The binder covered an exposed strand edge and the neighboring hydrophobic patch on the RNase NYN domain of MJ1085, an uncharacterized protein from Methanocaldococcus jannaschii.

Target: RRIVIIDAISVLNNMHNLSPNSIENLIKKIKNAGFKNIITVMDTVTYYKIKGKDICRFLANECNIKVSKSKDEAYKLIIEYIKNFGALVISNASFKDYIIKDSKLFYKDIKEYIIPFIVENGE

Starting minibinder: MSEREIRRLRRAAKRAVATRDEEAMARAPLFLPDNGSGGGSPRSNRLFLALFLFHARRRRRREREQ

Predicted complex (target, then binder):
């Protein structure tokens, strides 16, 4: 059962705006593709922006939420999911600063688990 | 990124899927609609599935080989 990680910092904060429709649509499409094990990772700042809103309720009902103390901690956690579970990660982050101390082969392998995205009809 | 550039990238991704160009599919982004009806287009859904499943299958295959 493949784990799919959504980098909510990337998805919700795309281009200075929150994109709740984009993450809802993404989760629906992932589930329609047959993947049930979805983890949404974000930092405390991003979590507090959505706390009490419909999107936070949607995320809590439709996936697992992991809130890290900071953006750096969130991205390190995502790397650990890739290393330990082979998780697929939807994110526009480069991750270079978080795995440079590892071998070049390891960084190359991590990068292949990361799927970038573009939000349509947005700026 | 401009709307024109997004359309160009979307067309390139559709071409990569149609021709089964794996290198181009590996580079292509997922396209996420920013509205509540974005999941309704059959062509939008097919492109997402093709790219997403390609990435899932590609990584599983490499893990077995190692």
């Amino acid at each position: 059962r493949r784990i799919v990680i959504i980098d909510a910092i990337s998805v919700l904060n795309n281009m200075h705006n929150l994109s709740p429709n984009s993450i809802e649509n993404l989760i629906k499409k992932i589930k329609n593709a047959g993947f049930k094990n979805i983890i949404t990772v974000m930092d405390t700042v991003t979590y507090y922006k959505i706390k009490g809103k419909d999107i936070c309720r949607f995320l809590a009902n439709e996936c697992n939420i992991k809130v890290s103390k900071s953006k750096d901690e969130a991205y390190k956690l995502i790397i650990e999911y890739i290393k330990n579970f082979g998780a697929l990660v939807i994110s526009n982050a480069s991750f270079k600063d978080y795995i440079i101390k590892d071998s070049k082969l390891f960084y190359k392998d991590i990068k292949e688990y990361i799927i970038p995205f573009i939000v349509e009809n947005g700026e | 990124m401009s709307e024109r550039e997004i359309r160009r990238l979307r067309r390139a991704a559709k071409r990569a899927v149609a021709t089964r160009d794996e290198e181009a599919m590996a580079r292509a982004p997922l396209f996420l609609p920013d509205n509540g009806s974005g999941g309704g287009s059959p062509r939008s859904n097919r492109l997402f599935l093709a790219l997403f499943l390609f990435h899932a299958r590609r990584r599983r295959r490499r893990e077995r080989e190692q």

Binder residues 30 to 33 formed a short strand that paired with the target backbone from P116 to E120, while the binder's last helix lay across target L26, I30, F35 and I115. All structures and changes in binding described here were predicted, not measured. Each mutant was compared with the incumbent, the best design up to that point.

## Mutant 1: F52L+R60E

In the binder's last helix, F52 rested against target V4, I30, F35 and I115, and R60 sat near the like-charged target R2. The pair was expected to enhance affinity and became the incumbent. L52 kept target I30 and F35. E60 hardly reached target R2, but binder E63 gained a salt bridge to it. Relief of repulsion plausibly helped, though leucine may also have fitted better.

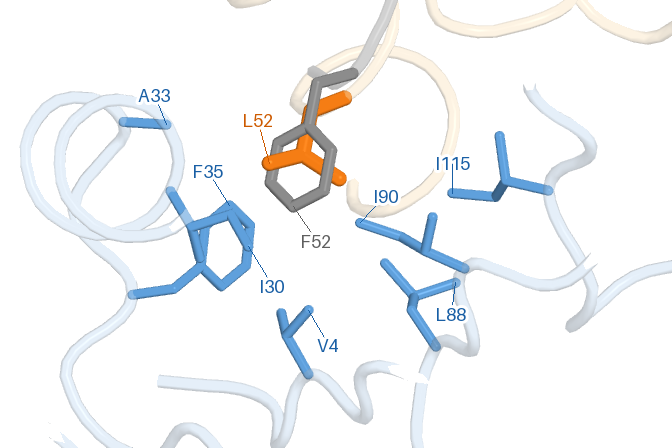
F52L, with the old side chain gray, the new one orange, and target residues including I30, F35 and I115 blue. In every panel, a dashed line is a polar contact in that particular model; only those that persist from model to model count as bonds in the text.

## Mutant 2: D34A+L53R

In the incumbent, loop residue D34 contacted target H16, S22 and V119, and helical L53 leaned on target F35. Predicted affinity was essentially unchanged, so the incumbent stayed. A34 made backbone hydrogen bonds with target S22 and E120, while R53 left target F35 for A33. A gain at one site could have masked a loss at the other.

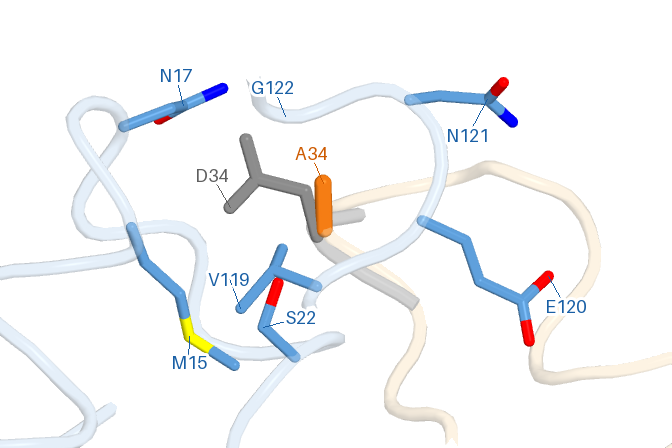
D34A beside target S22, V119 and E120.

## Mutant 3: D34A+L49A

The same loop mutation came with a trim of helical L49, which touched target A33. This was computed to be slightly favorable, and both mutations were carried forward. A34 again bonded to the target E120 backbone, and A49 still reached target A33. Retaining L53 against target F35 might explain the difference from mutant 2, but no mutation was isolated.

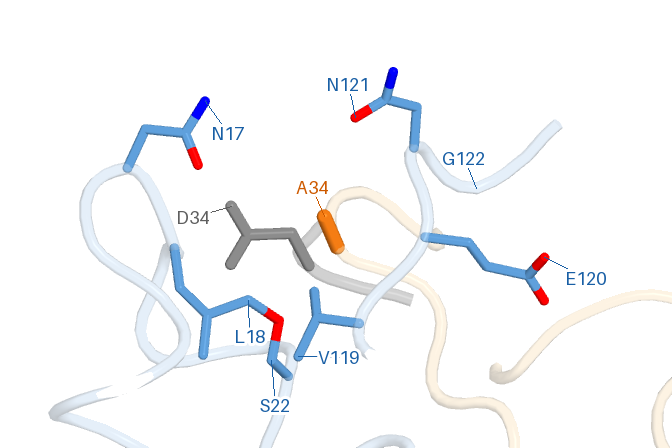
D34A among target N17, S22, E120 and N121.

## Mutant 4: K14E+R59V

K14, in the binder's first helix, had no lasting target contact. R59, in the last, lay against target Y113 and formed a salt bridge with target E112. The mutant was expected to enhance affinity slightly and took over as incumbent. E14 stayed off the interface, and V59 nestled against target L88 and Y113. Nonpolar packing may have outweighed the lost bridge, although both mutations also lowered the binder's positive charge.

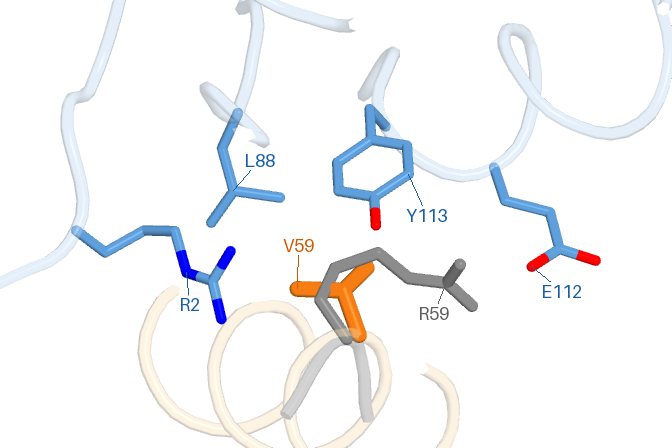
R59V near target L88, E112 and Y113.

## Mutant 5: I6V+L32I

I6, in the first helix, touched target I118, and strand residue L32 contacted target L26 and F117. The computed effect was neutral, and neither was kept. Both replacements preserved those contacts, and I32 maintained the strand pairing, suggesting that similar aliphatic side chains could do the same job.

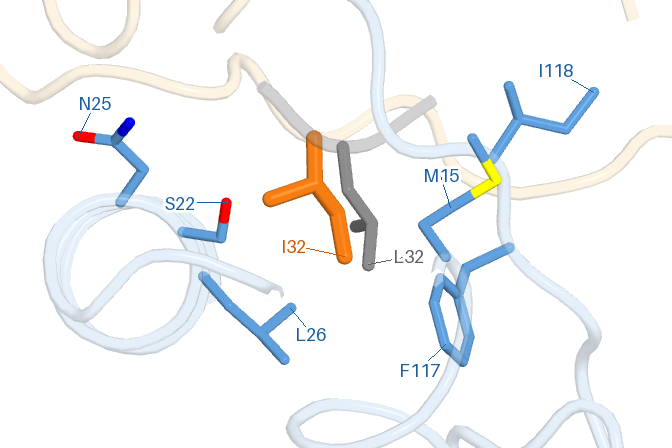
L32I with target S22, L26 and F117.

## Mutant 6: L9V+A56W

L9 in the first helix only grazed target I118, while A56 in the last met target F35. Expected affinity held level, leaving the incumbent in place. V9 remained marginal, and W56 spread across target R1, R2 and F35. The broader contact brought no evident benefit.

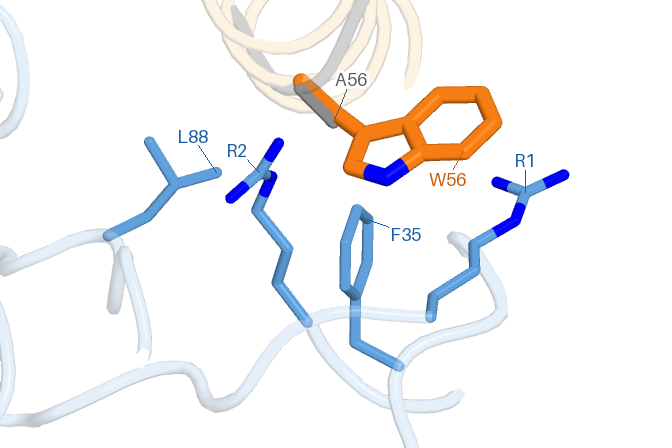
A56W next to target R1, R2 and F35.

## Mutant 7: P33S+N35S

P33 ended the binder strand against target N25 and K29, and loop residue N35 hydrogen-bonded to target S19. The pair was computed to make little difference and was not retained. Both serines had only glancing contacts, so the original interactions were probably dispensable.

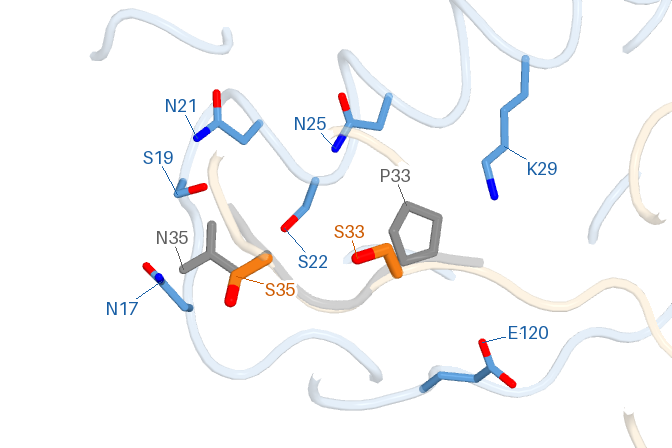
P33S+N35S near target S19, S22, N25 and K29.

## Mutant 8: A56L+V59Q

Along the last helix, A56 touched target F35, and V59 touched target L88 and Y113. No real shift in affinity was predicted, and the incumbent remained. L56 added target R2, while Q59 gave up target L88 and hydrogen-bonded to target Y113 and the E112 backbone. Binder E63 lost its own bond to that tyrosine, perhaps making this an even trade.

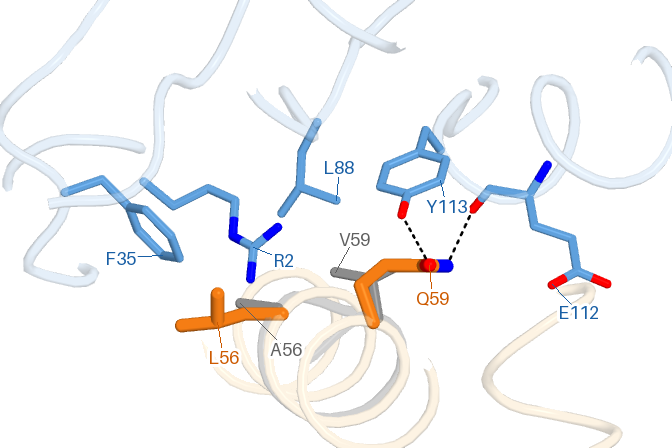
A56L+V59Q facing target R2, F35, E112 and Y113.

## Mutant 9: N35S+H55R

Binder N35 bonded to target S19, and helical H55 sat on target L88 and I115. These mutations were computed to be neutral and were dropped. S35 bonded to target N17 instead. R55 kept target I115 and reached the backbone of target E112 and I114. Exposed hydrogen bonds compete with water, which may have limited their value.

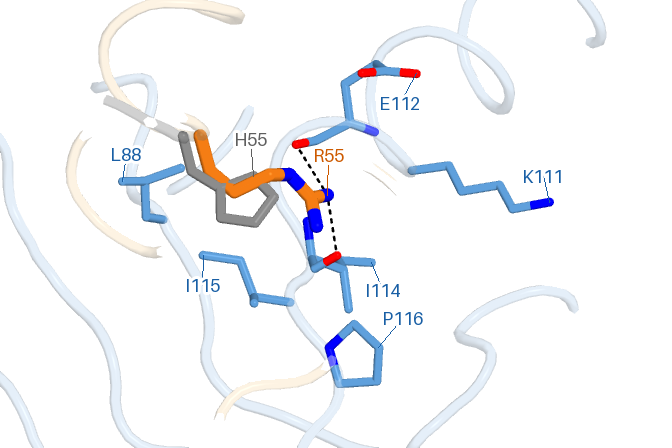
H55R alongside target L88, E112, I114 and I115.

## Mutant 10: N35Q+H55I

The same two binder residues, with their contacts to target S19, L88 and I115, became glutamine and isoleucine. Predicted affinity stayed near that of the incumbent, which was retained. Q35 made only faint contact, and I55 held target I115 alone. Every side chain tried at 55 reached that isoleucine, possibly explaining the tolerance.

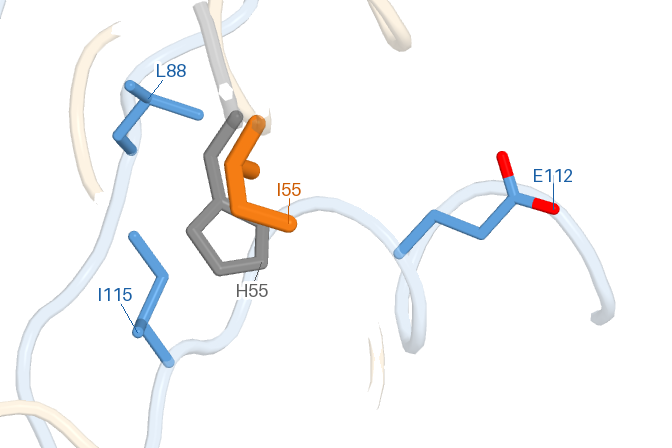
H55I with target L88, E112 and I115.

## Mutant 11: E3N+R58E

E3 in the first helix hydrogen-bonded to target N121, and R58 in the last to the target E112 backbone. The change was computed to be neither favorable nor unfavorable and was set aside. Both bonds disappeared, suggesting that these peripheral links contributed little.

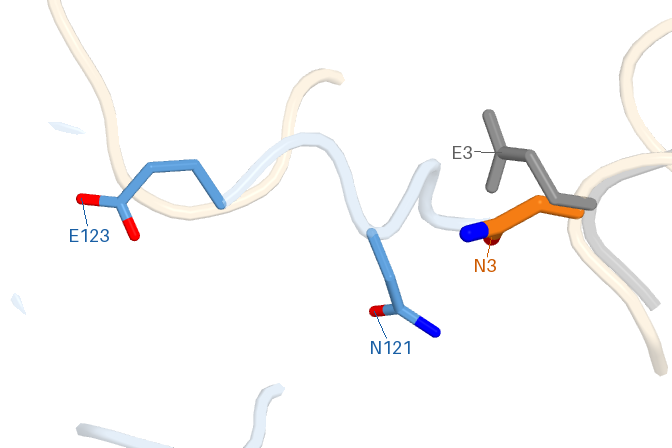
E3N near target N121 and E123.

## Mutant 12: L30I+L32K

On the binder strand, L30 was tucked against target I90 and I115, and L32 against target L26 and F117. This mutant was expected to reduce affinity and was rejected. Backbone pairing survived, and binder I30 kept the leucine's partners. K32, however, lost target L26 while reaching target V11 and S22. Since isoleucine had been tolerated at 32, a charge in this nonpolar site was the likely problem, though L30I could have contributed.

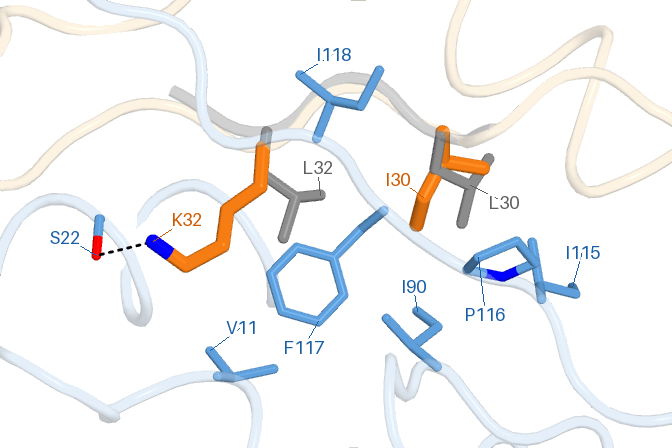
L30I+L32K among target V11, S22, I90, I115 and F117.

## Mutant 13: L52F+E63Q

Binder L52 contacted target I30 and F35. Farther along the helix, E63 formed a salt bridge with target R2 and a hydrogen bond with target Y113. The combination was computed to be unfavorable, so the incumbent stood. F52 touched more of the hydrophobic patch but lost target I30, and Q63 kept only the tyrosine bond. This mirrored mutant 1: leucine and the salt bridge came and went together, so either or both could have mattered.

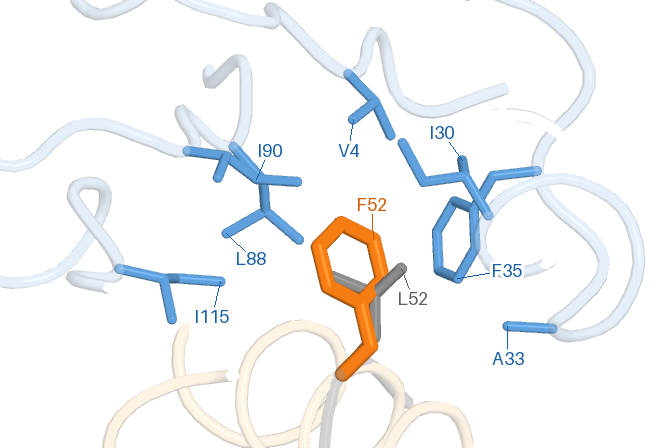
L52F amid target V4, I30, F35, L88 and I115.

## Mutant 14: P33S+Q66R

Binder P33 lay against target N25 and K29, whereas the terminal Q66 had no consistent partner. Affinity was expected to stay about the same, and neither mutation was adopted. S33 merely brushed the target and R66 remained free, again implying that the proline was not essential.

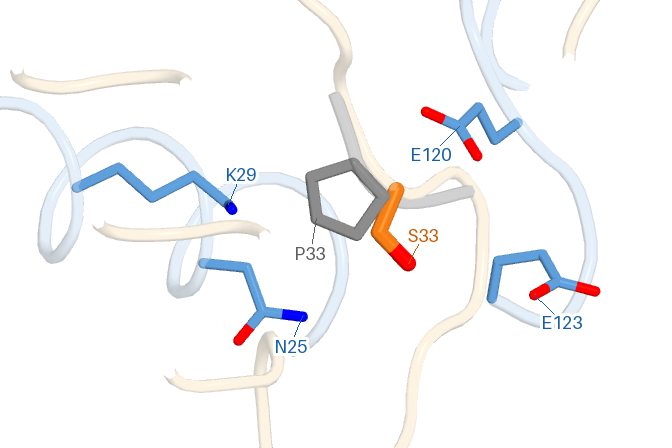
P33S beside target N25, K29 and E120.

## Mutant 15: E3K+G36S

Binder E3 bonded to target N121, and loop residue G36 skimmed target N21 and N25. The computed result was a tie, which left the incumbent unchanged. K3 lost the hydrogen bond, while S36 settled against target N21. Even charge reversal seemed acceptable at position 3.

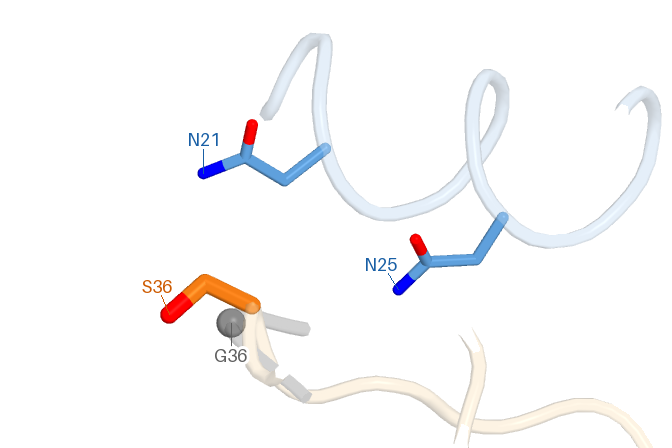
G36S near target N21 and N25.

## Mutant 16: R10K+G36S

R10 in the first helix formed a salt bridge with target E120, and G36 sat at the fringe of target N21 and N25. With no appreciable change in predicted affinity, this pair was not kept. K10 preserved the bridge, as suited another cation, and S36 hydrogen-bonded to target N25 without apparent reward.

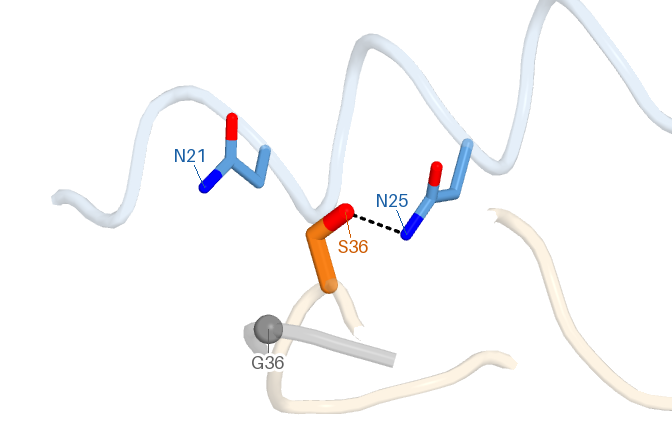
G36S and the neighboring target N21 and N25.

## Mutant 17: I6V+V59A

Binder I6 contacted target I118, and V59 contacted target L88 and Y113. Shrinking both was computed to be neutral, and the incumbent held. V6 retained target I118, while A59 kept only target Y113. With alanine and glutamine both tolerated at 59, the contact with target L88 was an unlikely explanation for mutant 4. Lower positive charge remained a possibility.

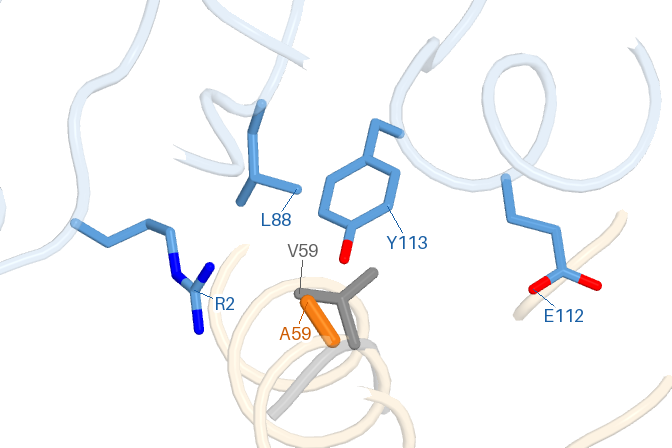
V59A facing target L88 and Y113.

## The final design and what the target wanted

The best design was mutant 4, carrying K14E+D34A+L49A+F52L+R59V+R60E. Together these were expected to enhance affinity greatly over the start, and the interface was predicted with confidence.

Final sequence: MSEREIRRLRRAAERAVATRDEEAMARAPLFLPANGSGGGSPRSNRLFAALLLFHARRVERREREQ

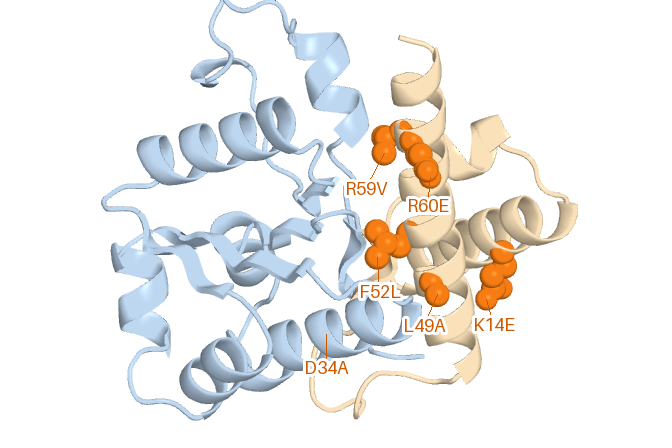
The whole final complex, with the target pale blue, the binder pale orange and side chains differing from the start as orange spheres.

The predictions favored a binder strand paired with target P116, I118 and E120, with aliphatic side chains at binder positions 30 and 32. Beside it, they favored a nonpolar helix face, with binder F48, L52 and L53 covering target L26, I30 and F35, although position 48 was never varied. Near target R2, they preferred acidic residues at binder 60 and 63, a preference never separated from that for leucine at 52. Small side chains sufficed at binder 34, 49 and 59.

The features to avoid, each inferred from paired mutations, were lysine at binder 32, phenylalanine at 52, arginine at 60 and loss of the charge at 63. Extra bulk at 56 and new hydrogen bonds around the rim offered no predicted gain in affinity.